# Swaps in a minibinder against RuvA

The target is the Holliday junction branch migration complex subunit RuvA, from Alphaproteobacteria.

Target sequence: MIAKLYGRIDETGVDHLVIDVNGVGYLVQASARTLSALGKTDDFATVFTEMQVSENDMRLIGFATREERDWFRLLTGVQGVGGKVGLAILSAIEPADLALAIGSGDAAMVARANGVGPKLASRIVNELKDKVGALAGIGGGAKLMATGAAAGNHAQDAMSALANLGFKPGEAGNAVAQALEELGPDATLDALVRLALKRASR

Starting binder: SAAQRLFARLVNIMQAMAEAVVEQADPDDEDGFDEEKLERVLSFIDQLLRREPGVSDEDREFMRIMFPSVLRVFVRQARRRKRAAQ

Predicted complex (target, then binder):
């Protein structure tokens, strides 16, 4: 399975490019956004690829980033979304905007893509939203989504979160200890990390 | 579901960490967030995800695909709030 190509762009069309990899030209279908991001004829580029196979055809679909290719796989897993529709969605809507639309249930945003009517847009949003739950919005985390049982001592994980953001062990320990004292022993990890980060930032 | 609850918890942690990264950023840097710190945020969240028992491989892969995009949403929103407060 071809997953990535690096080479010289031989030609660029409206919906494809040919990339020359050591004398082998690969025809790669891509969105206009991807084609713009990859560059011009004679530029060297890295193209992340997904092979689409049907009874009578094999096509390479190309993306400028691994994130976009992974989104393509996610989108084409929805019934009614094939390679052409998946590309149309990613041409019209960036991955971050797709995540926001799915999390907020914004089918109208998805329907802006060519080949995506209201029914298909709703199916895409609903199927993917069901996997993520209530993702939409800042600050609406645990209370907007289903609450899980808070369990155990989260202090070590909270200190690790602060360490990953560059806080020294003493700073992290003090902030987490303060946050635990304020929130109590039953605090969820996300609440503990949020308050500890506030205390560490002063 | 167990997967939905885990996803919610992990993205809440991610949101708090993204807000901290934006707060730490140089106020004069227009592209100003530390891509290395954001990569560490994703790695930390992925570590928590891998550690959680009772979640299918399919659901883990779905979450892994979503996390970079969700992080970018939180960073964008945090930047918007920081500019609005100035």
């Amino acid at each position: 399975m071809i997953a990535k190509l690096y080479g010289r762009i031989d030609e660029t069309g409206v919906d494809h490019l040919v990339i020359d990899v050591n004398g082998v030209g690969y025809l790669v279908q891509a969105s206009a956004r991807t084609l713009s991001a990859l560059g011009k004829t004679d530029d060297f580029a890295t193209v992340f690829t997904e092979m689409q196979v049907s009874e009578n055809d094999m096509r390479l679909i190309g993306f400028a980033t691994r994130e976009e290719r992974d989104w393509f796989r996610l989108l084409t897993g929805v019934q009614g979304v094939g390679g052409k529709v998946g590309l149309a969605i990613l041409s019209a809507i960036e991955p971050a905007d797709l995540a926001l639309a799915i999390g907020s249930g914004d089918a109208a945003m998805v329907a802006r893509a060519n080949g995506v009517g209201p029914k298909l847009a709703s199916r895409i949003v609903n199927e993917l939203k069901d996997k993520v739950g209530a993702l939409a919005g800042i600050g609406g985390g645990a209370k907007l989504m289903a609450t899980g049982a808070a369990a155990g001592n989260h202090a070590q994980d909270a200190m690790s979160a602060l360490a990953n953001l560059g806080f020294k062990p003493g700073e992290a320990g003090n902030a987490v200890a303060q946050a635990l004292e304020e929130l109590g022993p039953d605090a969820t990890l996300d609440a503990l990390v949020r308050l500890a980060l506030k205390r560490a930032s002063r | 579901s167990a997967a939905q609850r885990l996803f919610a918890r992990l993205v809440n942690i991610m949101q708090a960490m993204a807000e901290a990264v934006v707060e730490q950023a140089d106020p004069d840097d227009e592209d100003g967030f530390d891509e290395e710190k954001l990569e560490r945020v994703l790695s930390f969240i992925d570590q928590l995800l891998r550690r959680e028992p009772g979640v299918s491989d399919e659901d883990r892969e779905f979450m892994r695909i979503m996390f970079p995009s969700v992080l970018r949403v939180f960073v964008r929103q945090a930047r918007r709030r920081k500019r609005a407060a100035q």

Every structure and outcome here is a computed prediction, untested by experiment.

## R9M

Binder R9, on helix 1, only grazes target A150 and D190. Is the R9M design predicted to bind less or more avidly than the starting binder, our first baseline?

More avidly, so it becomes the baseline. M9 rests against target A146 and D190, although Q4 loses its hydrogen bond to target D130's backbone and I13 leaves target V193. An uncharged, flexible chain probably fits here more snugly.

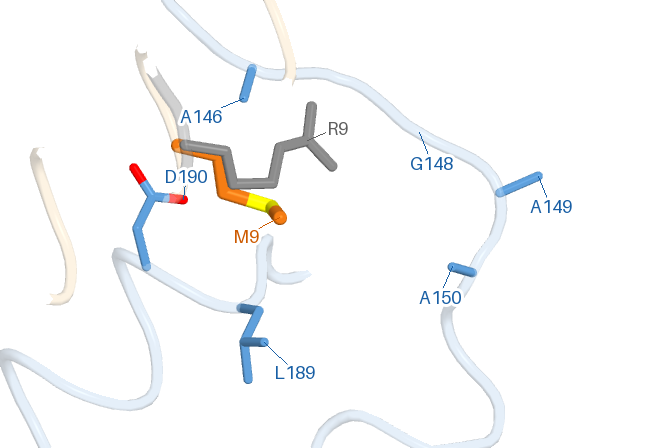
R9M near target A146 and D190, with the old side chain gray, the new one orange and target residues blue. Each close-up shows one of several predicted models, with close polar atoms joined by dashes; the text follows the consensus of the predictions, so the two can differ.

## E36R + D57E + V73E

Binder E36 (helix 2) and D57 (helix 3) make no lasting contact, while V73 (helix 3) touches target A96 and L100. Do these swaps weaken or strengthen the predicted grip?

They strengthen it, and all three join the baseline. None of the new residues engages the target, so contacts do not explain the gain, and no single swap can be credited.

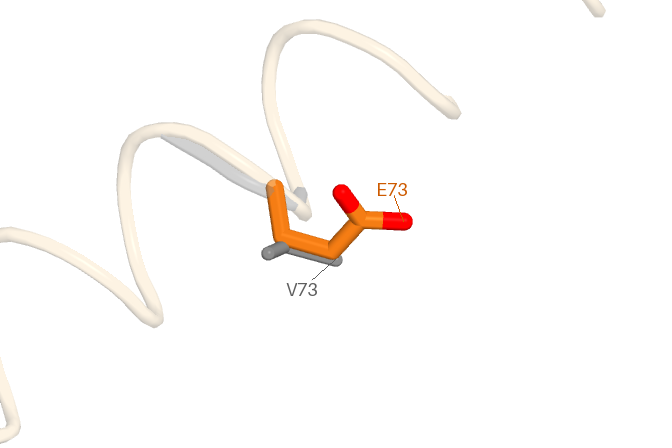
V73E, with the old binder laid onto the new pose and no target residue near enough to draw.

## M9S + R51H + P53R

Binder M9 touches target D190, R51 (helix 2) forms a salt bridge with target D157, and loop residue P53 has no partner. Do these swaps disrupt the modelled association?

Yes, severely, and the baseline stands. S9 only brushes D190, and neither H51 nor R53 holds a contact. Shortening residue 9 and losing the charge pair may both contribute.

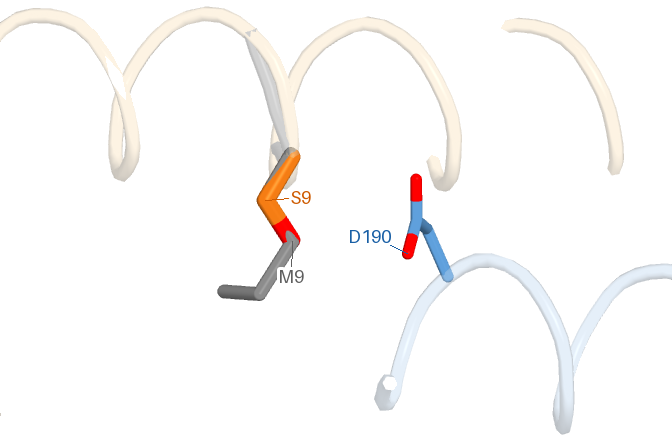
M9S beside target D190, with the old binder laid onto the new pose.

## F44Q + L48E + R50L

On binder helix 2, F44 lies against target S160 and A161, L48 meets target D157 and L189, and R50 has no partner. Is this design expected to bind less or more avidly than the baseline?

Far less avidly, so it is dropped. No reliable binding arrangement emerges. Two hydrophobic contact residues turn polar, and E48 could repel D157, but their effects cannot be separated.

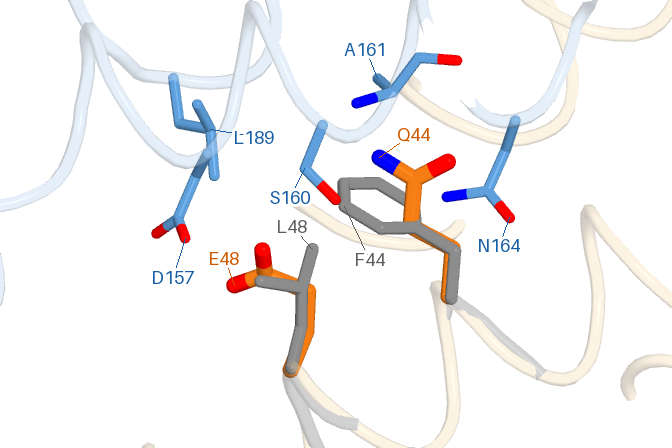
F44Q and L48E laid onto the earlier pose, near target D157, S160, A161 and L189.

## Q15E + F33W

Binder Q15 (helix 1) grazes target R194, while loop residue F33 makes no lasting contact. Does this pair weaken or strengthen the predicted grip?

Neither: it is essentially unchanged, and the baseline stays. E15 forms a salt bridge with R194, which also gains a backbone hydrogen bond with binder N12; W33 stays free. Since binder E19 already pairs with R194, another acid may add little.

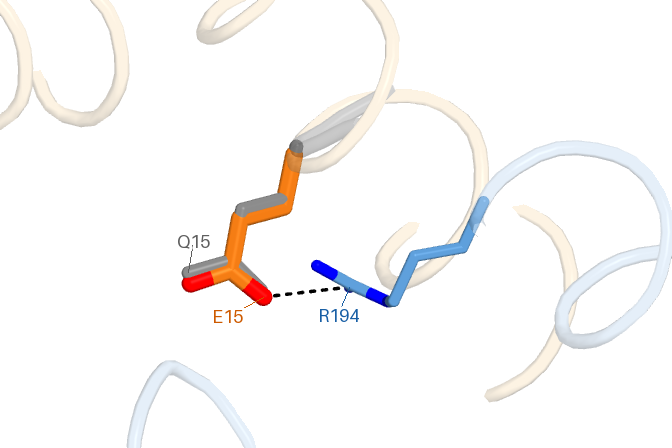
Q15E beside target R194, with the old binder laid onto the new pose.

## A16T

Binder A16, on helix 1, sits against target R194. Does A16T disrupt the modelled association?

Yes, severely, and it is discarded. T16 hydrogen-bonds to target D190 and R194 and presses on V193 and R194, while binder A20 reaches target L165. However, binder M9 loses its contact with D190, N12 its hydrogen bond there, and L48 its contact with target L189. The branched side chain probably crowds a tight spot and unsettles other contacts.

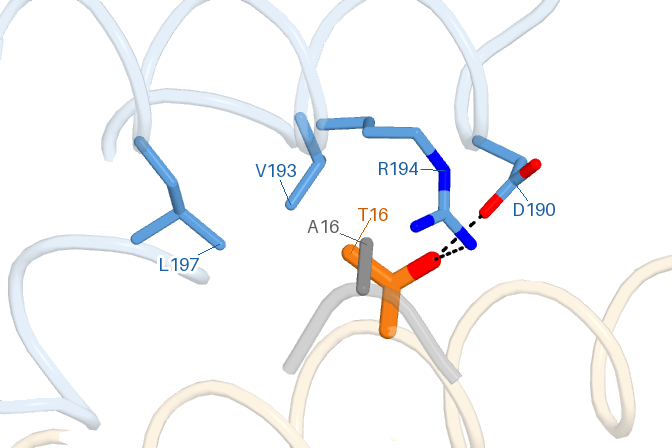
A16T among target D190, V193, R194 and L197.

## R40Y

Binder R40, on helix 2, lies along target N164. Is the R40Y design predicted to bind less or more avidly than the baseline?

Less avidly, so R40 stays. Y40 still touches N164, leaving the loss unexplained by contacts. A flexible, charged chain may suit this polar spot better than a rigid ring.

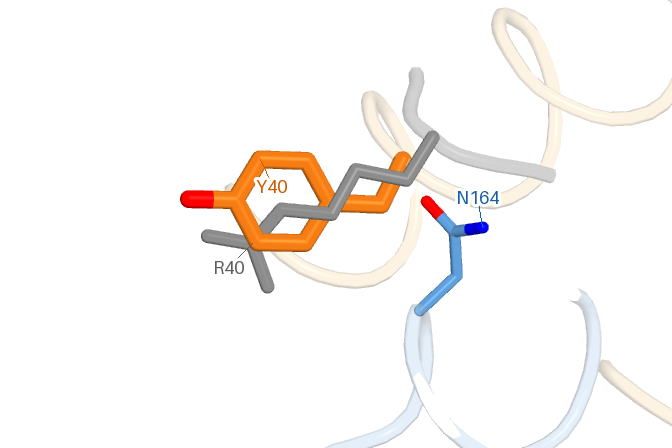
R40Y beside target N164.

## E23F + M66R

Neither binder E23 (helix 1) nor M66 (helix 3) holds a target contact in the baseline. Does this pair weaken or strengthen the predicted grip?

It strengthens it, and both swaps are carried forward. Neither new residue engages the target, but the binder shifts, and its Q24 trades a hydrogen bond to target L165's backbone for contact with target F167. The benefit may be indirect and cannot be assigned to either swap.

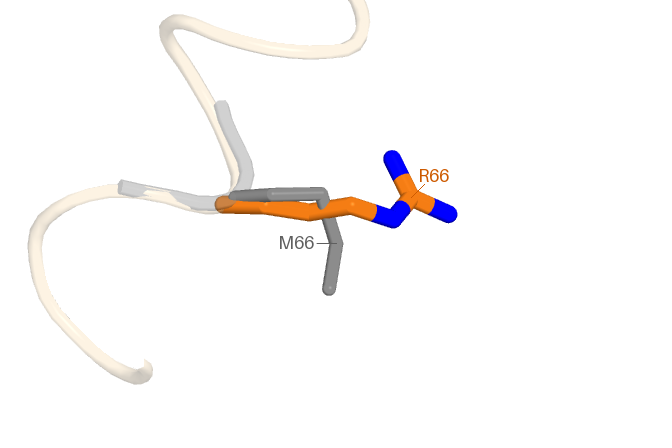
M66R, with no target residue near enough to draw.

## R5A + K82R

Binder R5 (helix 1) and K82 (helix 3) have no regular target partners. Do these swaps disrupt the modelled association?

No, it is about the same, and the baseline stands. A5 and R82 also stay free, which probably explains the tolerance. Binder N12 gains a backbone hydrogen bond with target R194, without evident benefit.

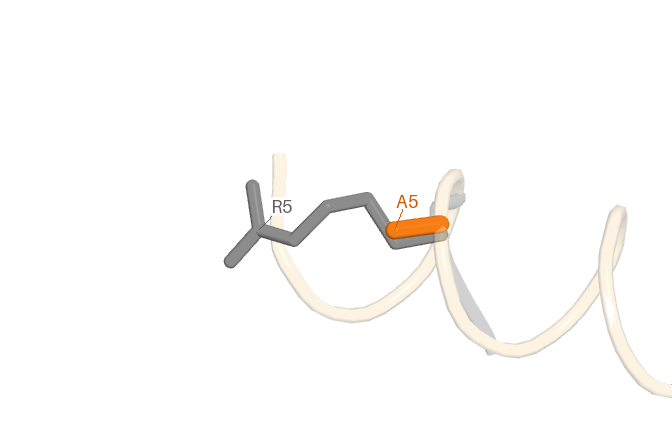
R5A, with no target residue close enough to show.

## D26E

Binder D26 sits in a loop without lasting target contact. Is the D26E design expected to bind less or more avidly than the baseline?

About equally avidly, so D26 stays. The binder shifts, but E26 finds no partner either. Lengthening an acid outside the interface probably changes little.

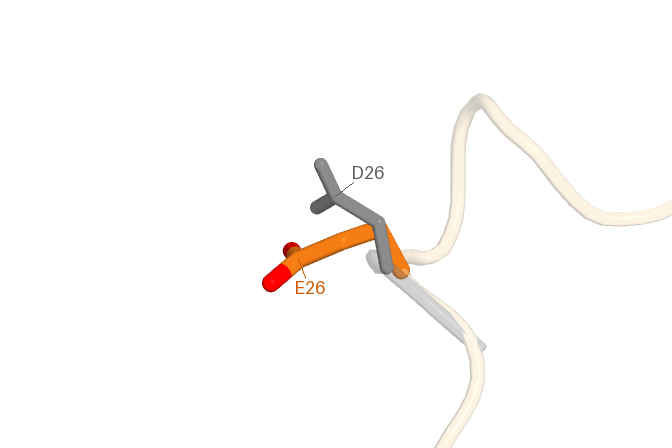
D26E, with the old binder laid onto the new pose and no target residue in range.

## E19R + R40V

Binder E19 (helix 1) forms a salt bridge with target R194, and R40 touches target N164. Does this pair weaken or strengthen the predicted grip?

It weakens it greatly and is set aside. V40 still meets N164, but R19 has no partner. Reversing the charge removes the bridge and may repel R194, though losing R40 could also contribute.

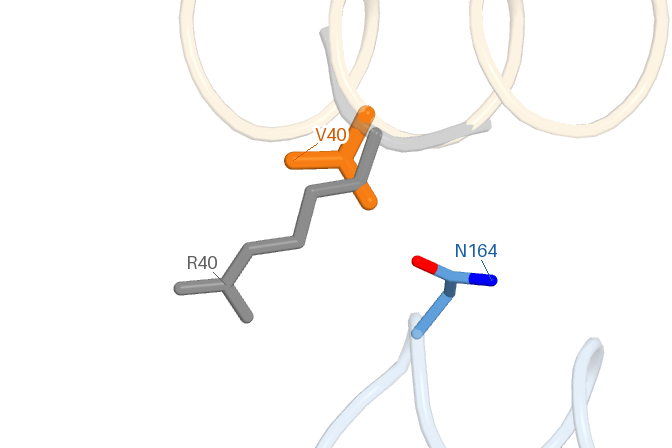
R40V beside target N164.

## M17F + L48V

Binder M17 (helix 1) nestles against target A161 and L165, while L48 touches target D157. Do these swaps disrupt the modelled association?

Yes, severely, and the baseline stands. The binder cannot be placed with confidence. A rigid ring may overfill the space at 17, while valine reaches less far and favors helices less than leucine; either could be responsible.

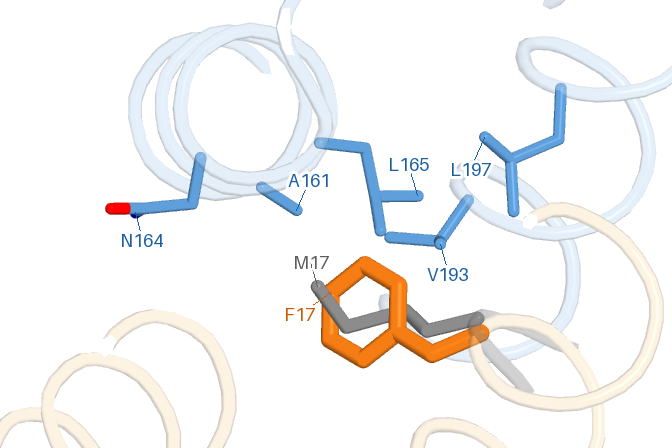
M17F among target A161, N164, L165, V193 and L197.

## A16G + V21P + K37E

Binder A16 sits against target R194, V21 (helix 1) brushes target L165, and K37 (helix 2) brushes target N164 and L165. Is this design predicted to bind less or more avidly than the baseline?

Far less avidly, so it is dropped. Its placement on the target is uncertain. Glycine and proline both tend to destabilize helices, so helix 1 may suffer, although the charge reversal at 37 could matter too.

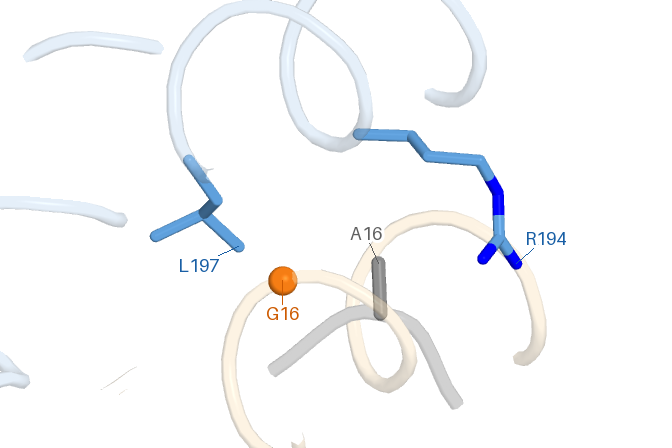
A16G laid onto the earlier pose, near target R194 and L197.

## D29A + F33W + P53R

Binder D29, F33 and P53 all lie in loops without regular target partners. Do these swaps weaken or strengthen the predicted grip?

Neither: it barely changes, and the baseline stays. The new residues also remain free. This tolerance suggests that the loss with M9S + R51H + P53R came mainly from position 9, position 51 or both.

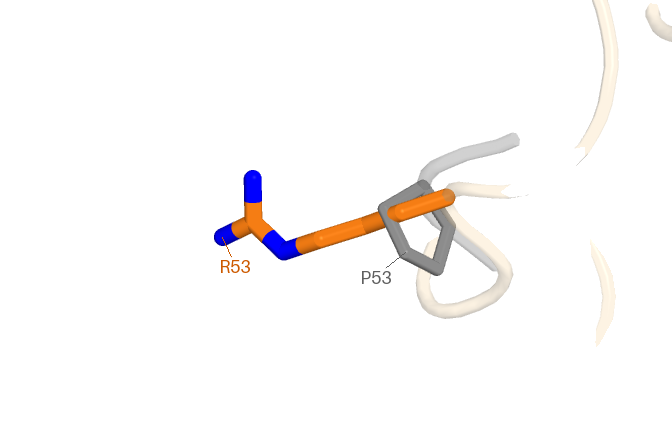
P53R, with no target residue near enough to draw.

## Q15E

Binder Q15 still only grazes target R194. Does Q15E alone disrupt the modelled association?

No, it is essentially unaffected, and Q15 stays. E15 bridges to R194 and binder N12 gains a backbone hydrogen bond with it, but binder E19 loses its own bridge. One acid apparently substitutes for the other.

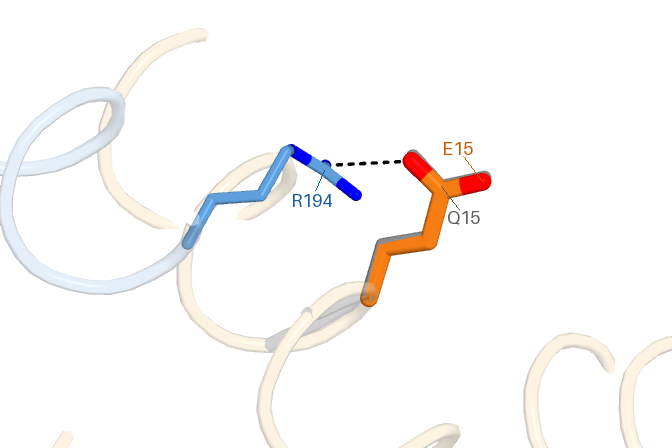
Q15E beside target R194.

## E19I

Binder E19 pairs with the positive charge of target R194. Is the E19I design expected to bind less or more avidly than the baseline?

Less avidly, so E19 stays. I19 holds no target contact. This lone swap suggests that the salt bridge matters when no other acid takes over.

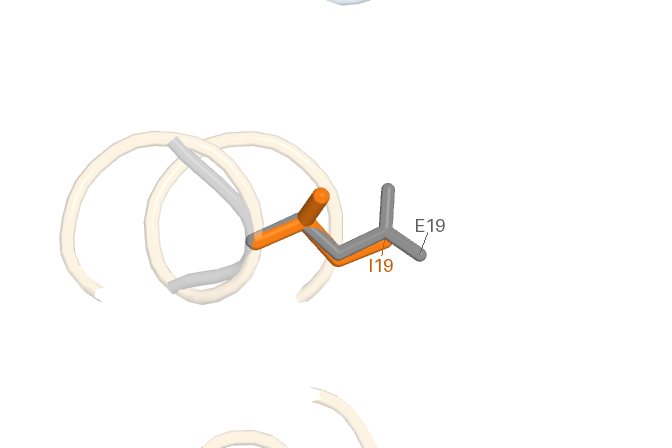
E19I, with the old binder laid onto the new pose and no target residue in range.

## R51K

Binder R51 forms a salt bridge with target D157. Does R51K weaken or strengthen the predicted grip?

Neither: it is about the same, and R51 stays. K51 preserves the bridge, suggesting that a long, positive side chain is enough.

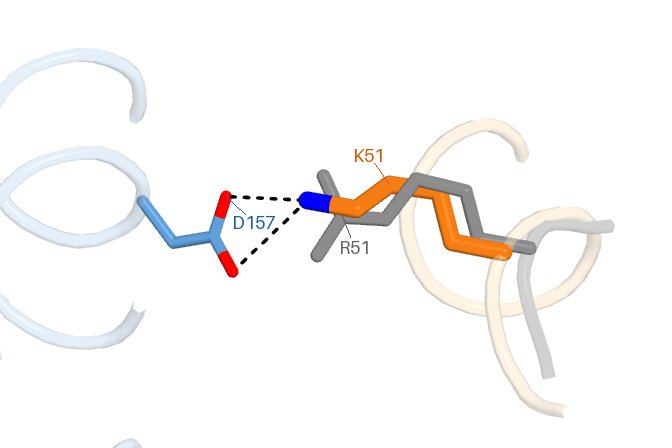
R51K beside target D157.

## M9L + A20Q + E57D

Binder M9 touches target D190, A20 (helix 1) touches target L197, and E57 has no partner. Do these swaps disrupt the modelled association?

No, it is largely unaffected, and the baseline stands. L9 keeps the D190 contact and D57 stays free. Q20 reaches target L165, F167 and L197 and hydrogen-bonds to target S201, while binder Q24 loses F167. Gains and losses may cancel.

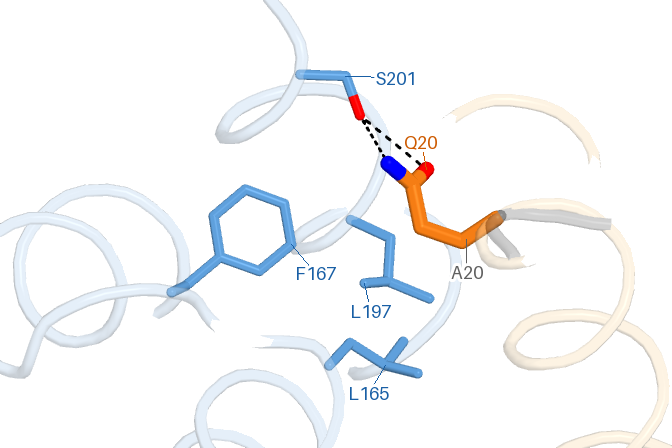
A20Q near target L165, F167, L197 and S201, with the old binder laid onto the new pose.

## The best design

The best design carries R9M + E23F + E36R + D57E + M66R + V73E. It is predicted to bind far better than the starting binder, with a confidently modelled interface.

Final binder: SAAQRLFAMLVNIMQAMAEAVVFQADPDDEDGFDERKLERVLSFIDQLLRREPGVSEEDREFMRIRFPSVLREFVRQARRRKRAAQ

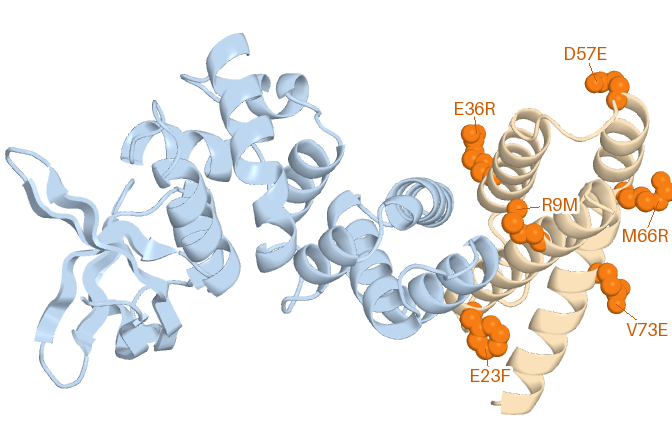
The final complex, with the target pale blue, the binder pale orange and changed side chains as orange spheres.

## What this target wants

The predictions favor binder helices 1 and 2 lying against a mostly helical target surface. Hydrophobic side chains carry much of the contact: I13 on target L189 and D190, M17 on A161 and L165, F44 on S160 and A161, and L48 on D157. Designs changing 17, 44 or 48 fare very poorly, though always with several swaps together.

The predictions also favor methionine or leucine at binder position 9 and alanine at 16. Two charge pairs appear valuable: glutamate at 19 facing target R194, and arginine or lysine at 51 facing target D157. Arginine is preferred at 40, beside target N164. Binder N12 hydrogen-bonds to target D190 and Q24 touches target F167, though neither is varied, while position 20, by target L197, appears to accept alanine or glutamine.

The models argue against threonine at 16, against losing either charge pair and, less directly, against polar replacements at 44 and 48 or helix breakers in helix 1. Extra hydrogen bonds or salt bridges offer no predicted gain when they duplicate or displace existing contacts.